Target, ribonuclease VapC17 from the Terrabacteria group: MTTWILDKSAHVRLVAGATPPAGIDLTDLAICDIGELEWLYSARSATDYDSQQTSLRAYQILRAPSDIFDRVRHLQRDLAHHRGMWHRTPLPDLFIAETALHHRAGVLHHDRDYKRIAVVRPGFQACELSRGR

Starting design, a 74-residue minibinder: QSPSAVYVRVFSARVAKALKEGTATQQDIEDLMDPYVDQLKYSGARQELKDVADEVFKDFPDVKNFVKEALLAN

The predicted pose of the binder on its target:
Amino acid sequence: MTTWILDKSAHVRLVAGATPPAGIDLTDLAICDIGELEWLYSARSATDYDSQQTSLRAYQILRAPSDIFDRVRHLQRDLAHHRGMWHRTPLPDLFIAETALHHRAGVLHHDRDYKRIAVVRPGFQACELSRGR
Amino acid sequence: QSPSAVYVRVFSARVAKALKEGTATQQDIEDLMDPYVDQLKYSGARQELKDVADEVFKDFPDVKNFVKEALLAN
């Protein structure tokens, strides 16, 4: 009964025909605030933007916690202290991960950066959506 | 497969689950659908929902009829 936030990379693949991994139902899929903004960034017109925004309401919507920036700053610092240049993990990934942790949700993705986050946040769940299959 | 087809499948699955589990009324489902009706009319998702409505809503004939009527209205 875990809710799964769609990272943009997984959402693109799902739209292209991929099916969710075993154990993840369509009813479990969600989008979060930063993920909505990332998706709408690619809209090609104001009309397309509005249409896509309406379409995203098919998913569960998981809002960022009020302290999301503090959580992301702490995560980025923990990554920097863990290994190499891990603080250079893309900002959207950090916001998505901390939103997921707040809601006790997982992240469905096709992006290796979530593995780094899982190392420094033991409660973080990530599942990879494979290419088309 | 278009973005509309994914949204229709997700939306329909959530609606059917809510009705089956008793967590939403028919009116709640109708209210949920109103924002998407025009998009469904003018996209490939309209045909997708029409094709699957009988199976997805087989145990909820009033919802099925509402969905089918919403797809035909224009």
């Amino acid at each position: 009964m875990t809710t799964w936030i769609l990272d943009k990379s997984a959402h693109v693949r799902l739209v292209a025909g991929a099916t969710p991994p075993a154990g993840i139902d369509l009813t479990d899929l969600a989008i979060c605030d930063i993920g909505e903004l990332e998706w709408l960034y690619s809209a090609r017109s104001a009309t397309d933007y509005d249409s896509q925004q309406t379409s995203l309401r098919a998913y569960q919507i998981l809002r960022a916690p009020s302290d999301i920036f503090d959580r992301v700053r702490h995560l980025q610092r923990d990554l920097a202290h863990h290994r190499g240049m891990w603080h250079r993990t893309p900002l959207p990934d950090l916001f998505i991960a901390e939103t997921a942790l707040h809601h006790r949700a997982g992240v469905l993705h096709h992006d290796r950066d979530y593995k780094r986050i899982a190392v420094v946040r033991p409660g973080f769940q990530a599942c990879e959506l494979s290419r088309g299959r | 497969q278009s973005p509309s087809a994914v949204y229709v499948r997700v939306f329909s699955a959530r609606v059917a689950k809510a009705l089956k589990e008793g967590t939403a009324t028919q009116q709640d489902i109708e209210d949920l659908m109103d924002p998407y009706v025009d998009q469904l009319k003018y996209s490939g998702a309209r045909q997708e929902l029409k094709d699957v409505a009988d199976e997805v809503f087989k145990d909820f004939p009033d919802v099925k009829n509402f969905v089918k009527e919403a797809l035909l209205a224009n």

The binder lays helix 1 across target L14, V15, L26, A58 and Y59, a largely hydrophobic patch, while helix 2 hydrogen-bonds to target S55 and the backbone of A58. All structures here are modeled, and every effect on binding is a prediction, not a measurement. Each trial applies its swaps to the parent, the best design so far.

## Trial 1: Y7Q and Q39M

Calculations indicate that Y7Q with Q39M is neutral toward complex formation. Binder Y7 hydrogen-bonds to target W39 and rests against S55 and Y59, whereas glutamine keeps only the Y59 contact. Methionine gives up binder Q39's hydrogen bond to target S55, and binder P3 leaves target V15. The contacts do not explain why these losses cost so little. The starting design remains the parent.

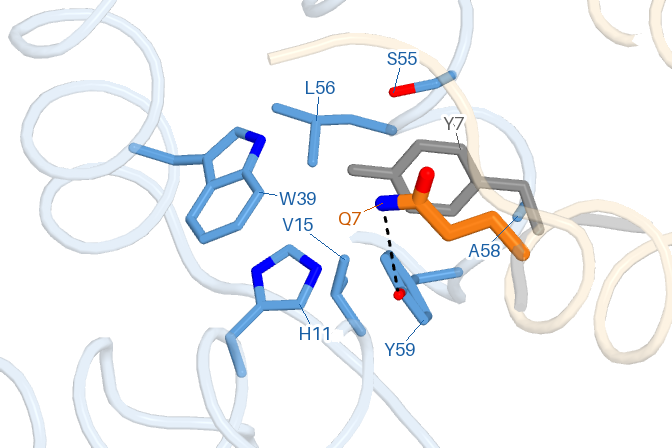
Y7Q, with the old side chain gray, the new one orange, and target residues including W39, S55 and Y59 blue. Here and below, any dashes link polar atoms that lie close in one sampled model; only those that persist from model to model count as bonds in the text.

## Trial 2: Y7F

For the binder carrying Y7F, predicted association is disfavored relative to the parent. Phenylalanine keeps the ring but lacks the hydroxyl that bonds to target W39, and no reliable bound arrangement emerges. Since glutamine also loses that bond without an evident penalty, the position may prefer some uncharged polarity more than one particular bond. The swap is dropped.

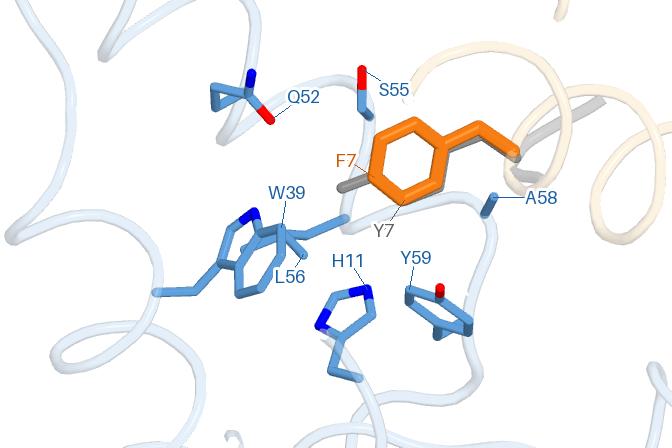
Y7F beside target W39, S55 and Y59.

## Trial 3: Y7W and R9F

Carrying Y7W and R9F, the binder is predicted to bind worse than the parent. Its placement is uncertain, so the new contacts are unknown. Tryptophan may be too bulky for tyrosine's place among target W39, S55 and Y59. Binder R9 only grazes target L26, but its swap could also contribute. Neither is kept.

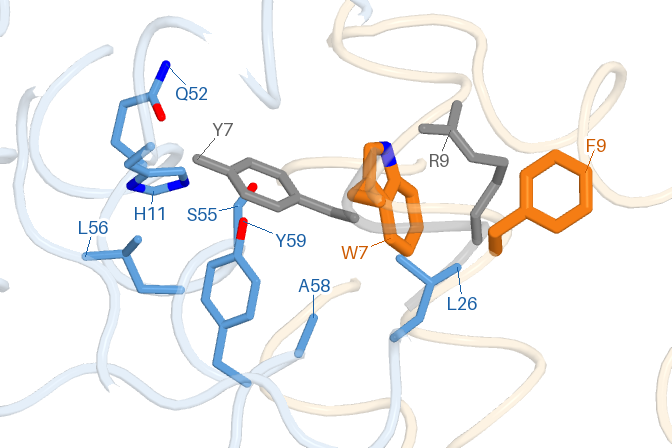
Y7W and R9F laid onto the parent's pose, near target L26, S55 and Y59.

## Trial 4: V6I and R14T

In the calculations, V6I with R14T neither favors nor disfavors the complex. Isoleucine preserves valine's hydrophobic contact with target L14 and V15. Binder R14 lies along target T27 and Q60 and hydrogen-bonds to the backbone of A58 and Y59, while the short threonine merely brushes T27 and A58. Binder P3 also loses target V15. The arginine's bonds seem dispensable in this pairing, and the parent stays.

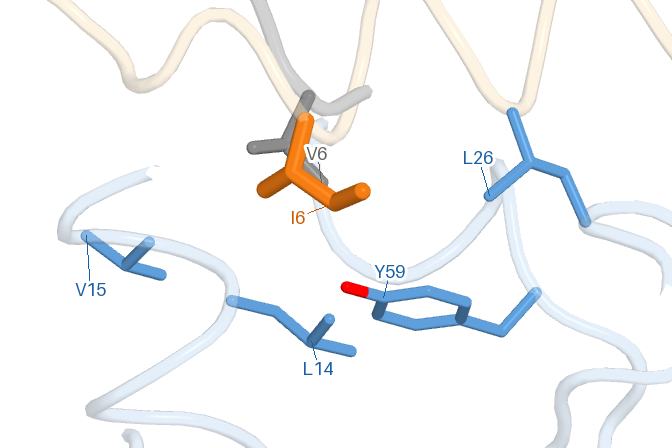
V6I next to target L14 and V15.

## Trial 5: P3D and V10Y

With P3D and V10Y, modeled association is less favorable than the parent's. In the parent, binder P3 meets target V15, and binder V10 nestles among target L26, A58 and Y59. The variant has no dependable pose and is set aside. A charge beside a hydrophobic residue or a large ring in valine's space could each be responsible.

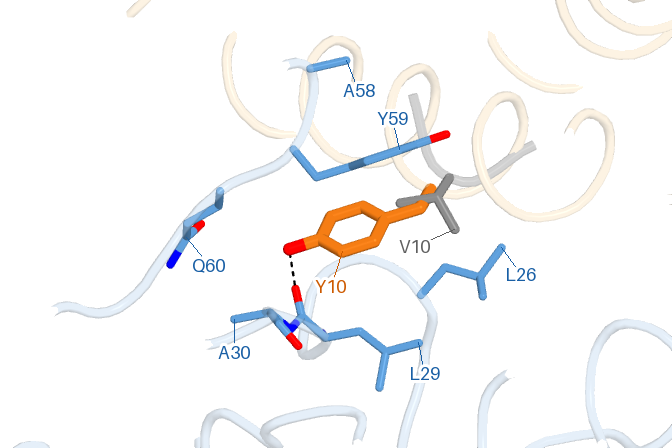
V10Y among target L26, A58 and Y59.

## Trial 6: Y7R and K17T

With Y7R and K17T, the binder is expected to bind more weakly than the parent. A flexible cation replaces the ring lying against target S55 and Y59, and a short threonine replaces the lysine that reaches target T27. The complex cannot be modeled with confidence, and the two effects cannot be separated. Both swaps are discarded.

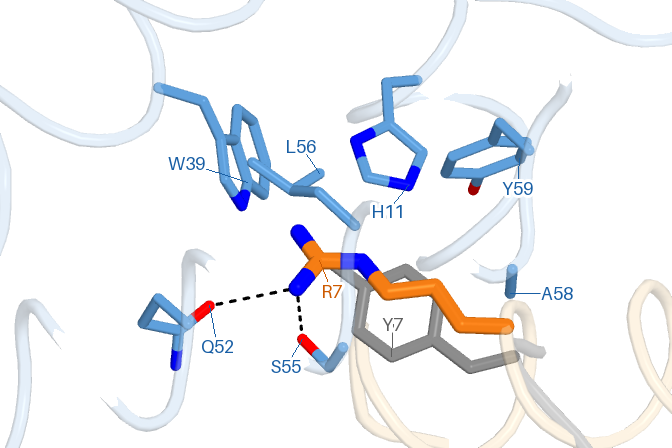
Y7R near target W39, S55 and Y59.

## Trial 7: V10R

Calculations indicate that V10R disfavors complex formation. Valine fits against target L26, A58 and Y59, while the arginine variant finds no convincing placement. This single swap suggests that the hydrophobic middle of the site accommodates a long, charged side chain poorly. The parent keeps V10.

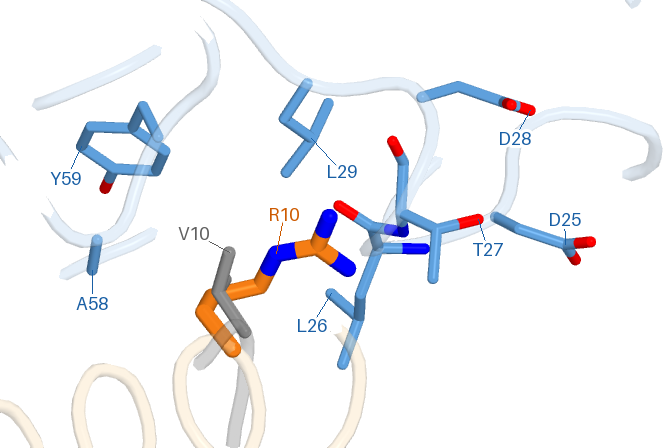
V10R laid onto the parent's pose, near target L26, A58 and Y59.

## Trial 8: R9E and F11D

For the binder carrying R9E and F11D, computed association falls below the parent's. Both swaps put acids on helix 1, where binder R9 skims target L26 and binder F11 covers target A58. No trustworthy pose results. Aspartate is plausibly a poor partner for alanine's methyl group, though its effect is not isolated. The parent is unchanged.

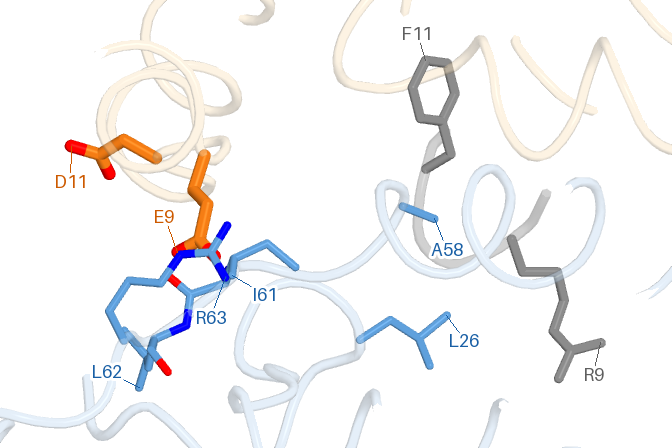
R9E and F11D laid onto the parent's pose, with target L26, A58 and R63.

## Trial 9: Y36R

Carrying Y36R, the binder is predicted to bind like the parent. On helix 2, tyrosine's hydrogen bond to the backbone of target A58 gives way to an arginine contact with target T54, and binder V6 loses target V15. That backbone bond appears inessential, but the swap brings no gain and is not kept.

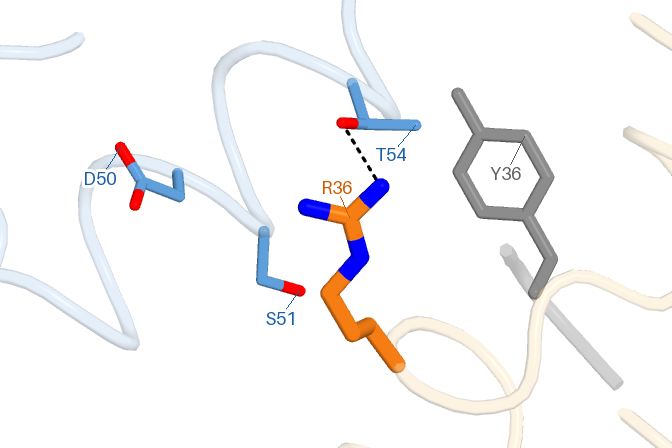
Y36R near target D50, S51 and T54, with the parent laid onto the new pose.

## Trial 10: Y7A and R14F

In the calculations, Y7A with R14F works against complex formation. Alanine removes the ring and hydroxyl that engage target W39, S55 and Y59. Phenylalanine cannot reproduce arginine's hydrogen bonds to the target backbone at A58 and Y59. With the pose unresolved, either change could account for the decline, and neither goes forward.

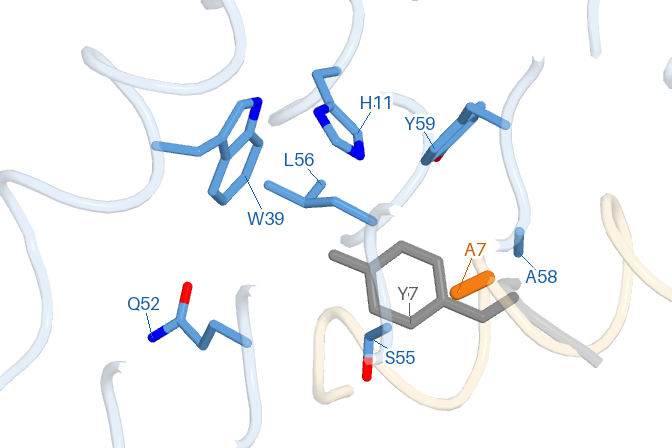
Y7A facing target W39, S55 and Y59.

## Trial 11: Q39E and V52I

With Q39E and V52I, predicted association is on par with the parent's. Glutamate has glutamine's reach and can accept a hydrogen bond, so binder position 39 stays linked to target S55. Binder position 52, on helix 3, makes no persistent contact with the target before or after. The parent stands.

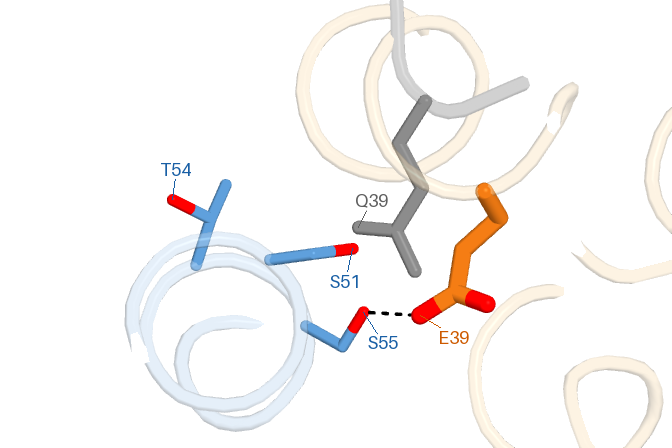
Q39E beside target S51, T54 and S55.

## Trial 12: F11M

With F11M, the binder is expected to bind about as well as the parent. Methionine covers target A58 as phenylalanine does, and binder R14 gains a hydrogen bond to the backbone of target R57. A flexible nonpolar chain seems enough to maintain the contact. The swap is not carried forward.

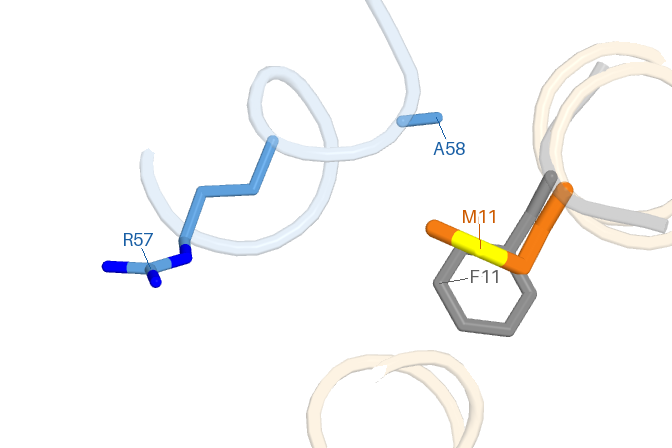
F11M against target R57 and A58.

## Trial 13: Q1S and Y36D

Calculations indicate that Q1S with Y36D has little effect on complex formation. The binder's first residue only brushes target V15 in either form. Aspartate loses binder Y36's bond to the target A58 backbone and finds no lasting partner, while binder Y7 picks up target L56. Position 36 again looks tolerant, and the parent is retained.

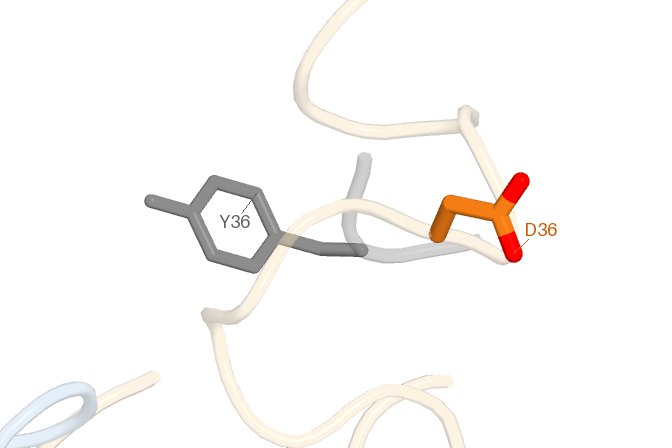
Y36D with the parent laid onto the new pose and no target residue close enough to draw.

## Trial 14: R14F

For the binder carrying R14F alone, modeled association is disfavored relative to the parent. Arginine reaches target T27, Q60 and the backbone of A58 and Y59, whereas the variant cannot be placed reliably. Threonine forgoes the backbone bonds without a net cost in trial 4, so the likelier problem is a bulky nonpolar ring at this polar edge. The swap is rejected.

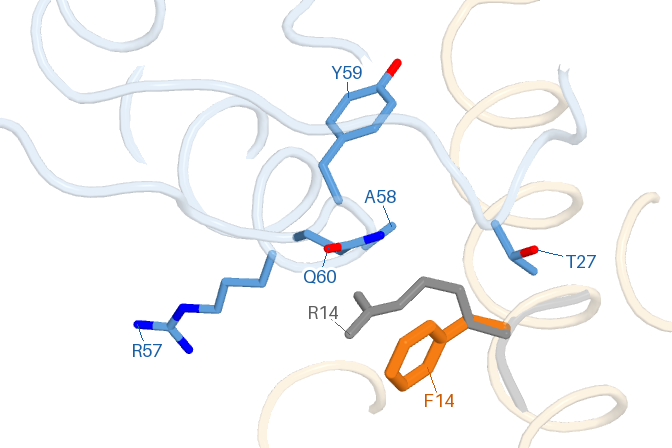
R14F near target T27, A58, Y59 and Q60.

## Trial 15: V6L and K17H

Carrying V6L and K17H, the binder matches the parent in predicted binding. Leucine, like valine and isoleucine, sits against target L14 and V15, suggesting that these aliphatic shapes serve similarly. Histidine is shorter than lysine and scarcely reaches target T27. Neither swap is adopted.

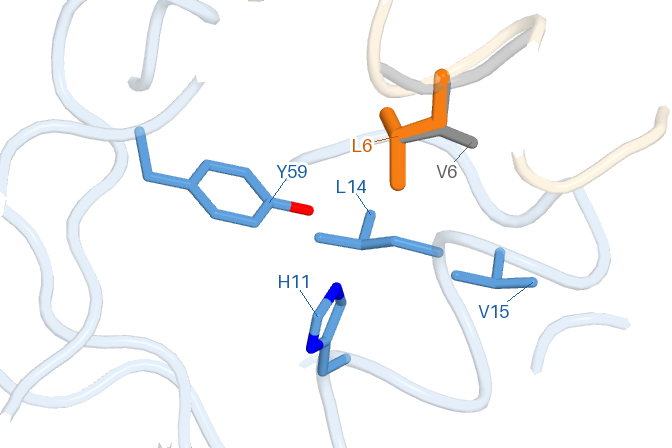
V6L alongside target H11, L14 and V15.

## Trial 16: F11Y and P35F

In the calculations, F11Y with P35F strongly favors complex formation. Tyrosine keeps the contact with target A58 and extends it to R57. On helix 2, proline hardly meets target T54, but phenylalanine lies against S55 and A58. Elsewhere, binder Q1 gains target V15 and a hydrogen bond to the L14 backbone, binder V6 gains target H11, and binder V10 loses target L26.

Broader aromatic coverage around target A58 plausibly explains the large gain, although neither swap can be credited alone. This variant becomes the parent.

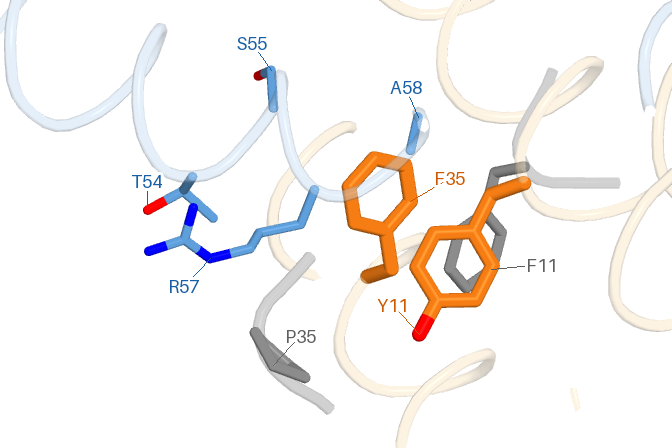
P35F and F11Y around target T54, S55, R57 and A58, with the previous parent laid onto the new pose.

## Trial 17: R14Q and K17L

With R14Q and K17L, computed association is level with the new parent's. Both positions still touch target T27, but glutamine loses target Q60 and the backbone bond to A58. Binder Y7 gains target V15 and a hydrogen bond to H11, while the contacts just acquired by binder Q1 and V6 disappear. These changes may offset one another. The parent stays.

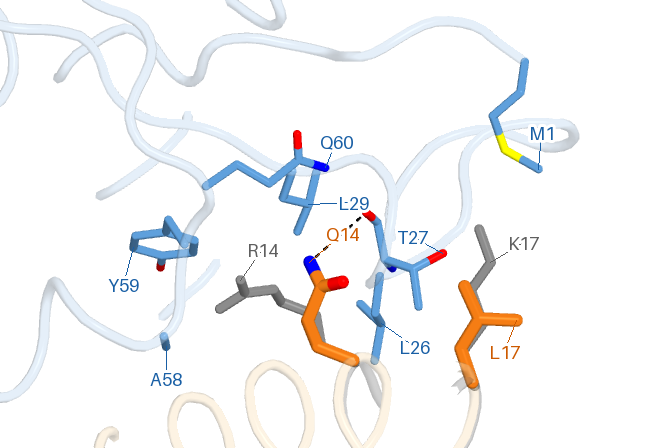
R14Q and K17L near target T27, A58 and Q60.

## Trial 18: Y7E and F35V

Carrying Y7E and F35V, the binder is predicted to bind far worse than the parent. Binder Y7 sits among target H11, W39, S55, A58 and Y59, and binder F35 covers target S55 and A58. The variant yields no credible pose. Burying a charge and shrinking a hydrophobic contact could both contribute, and both swaps are dropped.

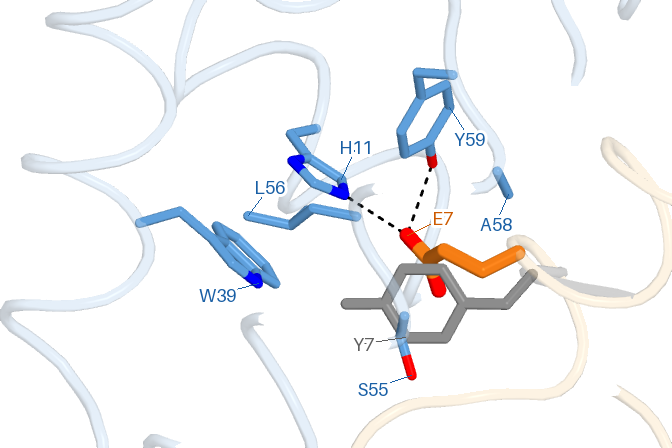
Y7E among target H11, W39, S55, A58 and Y59.

## Trial 19: V6Y

Calculations indicate that V6Y favors complex formation. Valine touches target H11, L14 and V15. Tyrosine keeps the latter two and reaches target Y59, both resting against it and hydrogen-bonding to it. That reach and hydroxyl may supply what isoleucine and leucine lack, though those were tried in pairs on the earlier parent.

Binder Y7 trades packing against target H11 for a hydrogen bond, binder V10 regains target L26, and binder Y42 bonds to target T54. Binder Q1 releases target L14 and V15. The swap is kept.

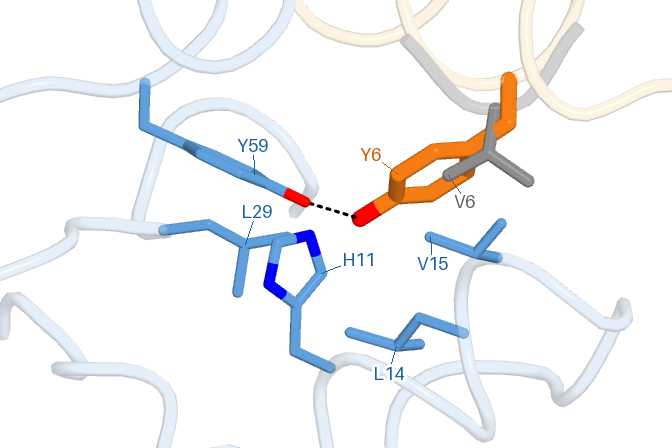
V6Y beside target L14, V15 and Y59.

## The resulting design

The best design carries V6Y, F11Y and P35F and is predicted to bind far better than the start, with a confidently modeled interface.

Its sequence: QSPSAYYVRVYSARVAKALKEGTATQQDIEDLMDFYVDQLKYSGARQELKDVADEVFKDFPDVKNFVKEALLAN

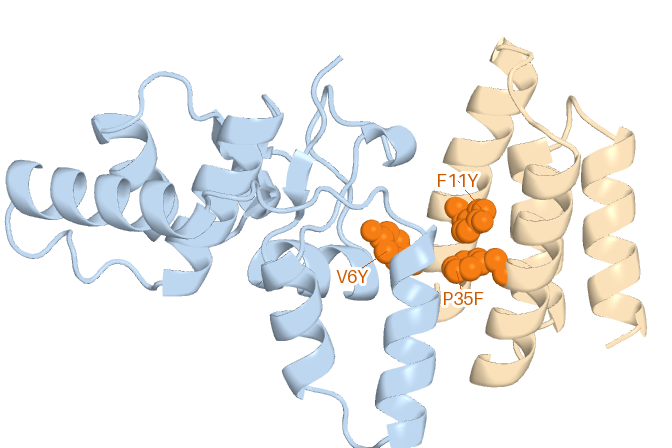
The whole complex, with the target pale blue, the binder pale orange, and the V6Y, F11Y and P35F side chains as orange spheres.

## What this target wants

The predictions favor tyrosines around a small hydrophobic residue on helix 1. Binder Y6 spans target L14, V15 and Y59, binder Y7 bonds to target H11 while covering S55, A58 and Y59, and the compact binder V10 fits beside target L26. They also favor binder Y11 and F35 as an aromatic pair over target R57 and A58. On helix 2, binder Q39 and Y42 add hydrogen bonds to target S55 and T54.

Binder positions 17, 36 and 39 appear permissive, and position 14 accepts polar side chains of several lengths. The predictions argue against phenylalanine at binder positions 7 and 14 and arginine at 10. Less certainly, since the evidence comes from paired swaps, they discourage charge at 7 or 11, larger side chains at 7 or 10, and shrinking the rings at 7 or 35.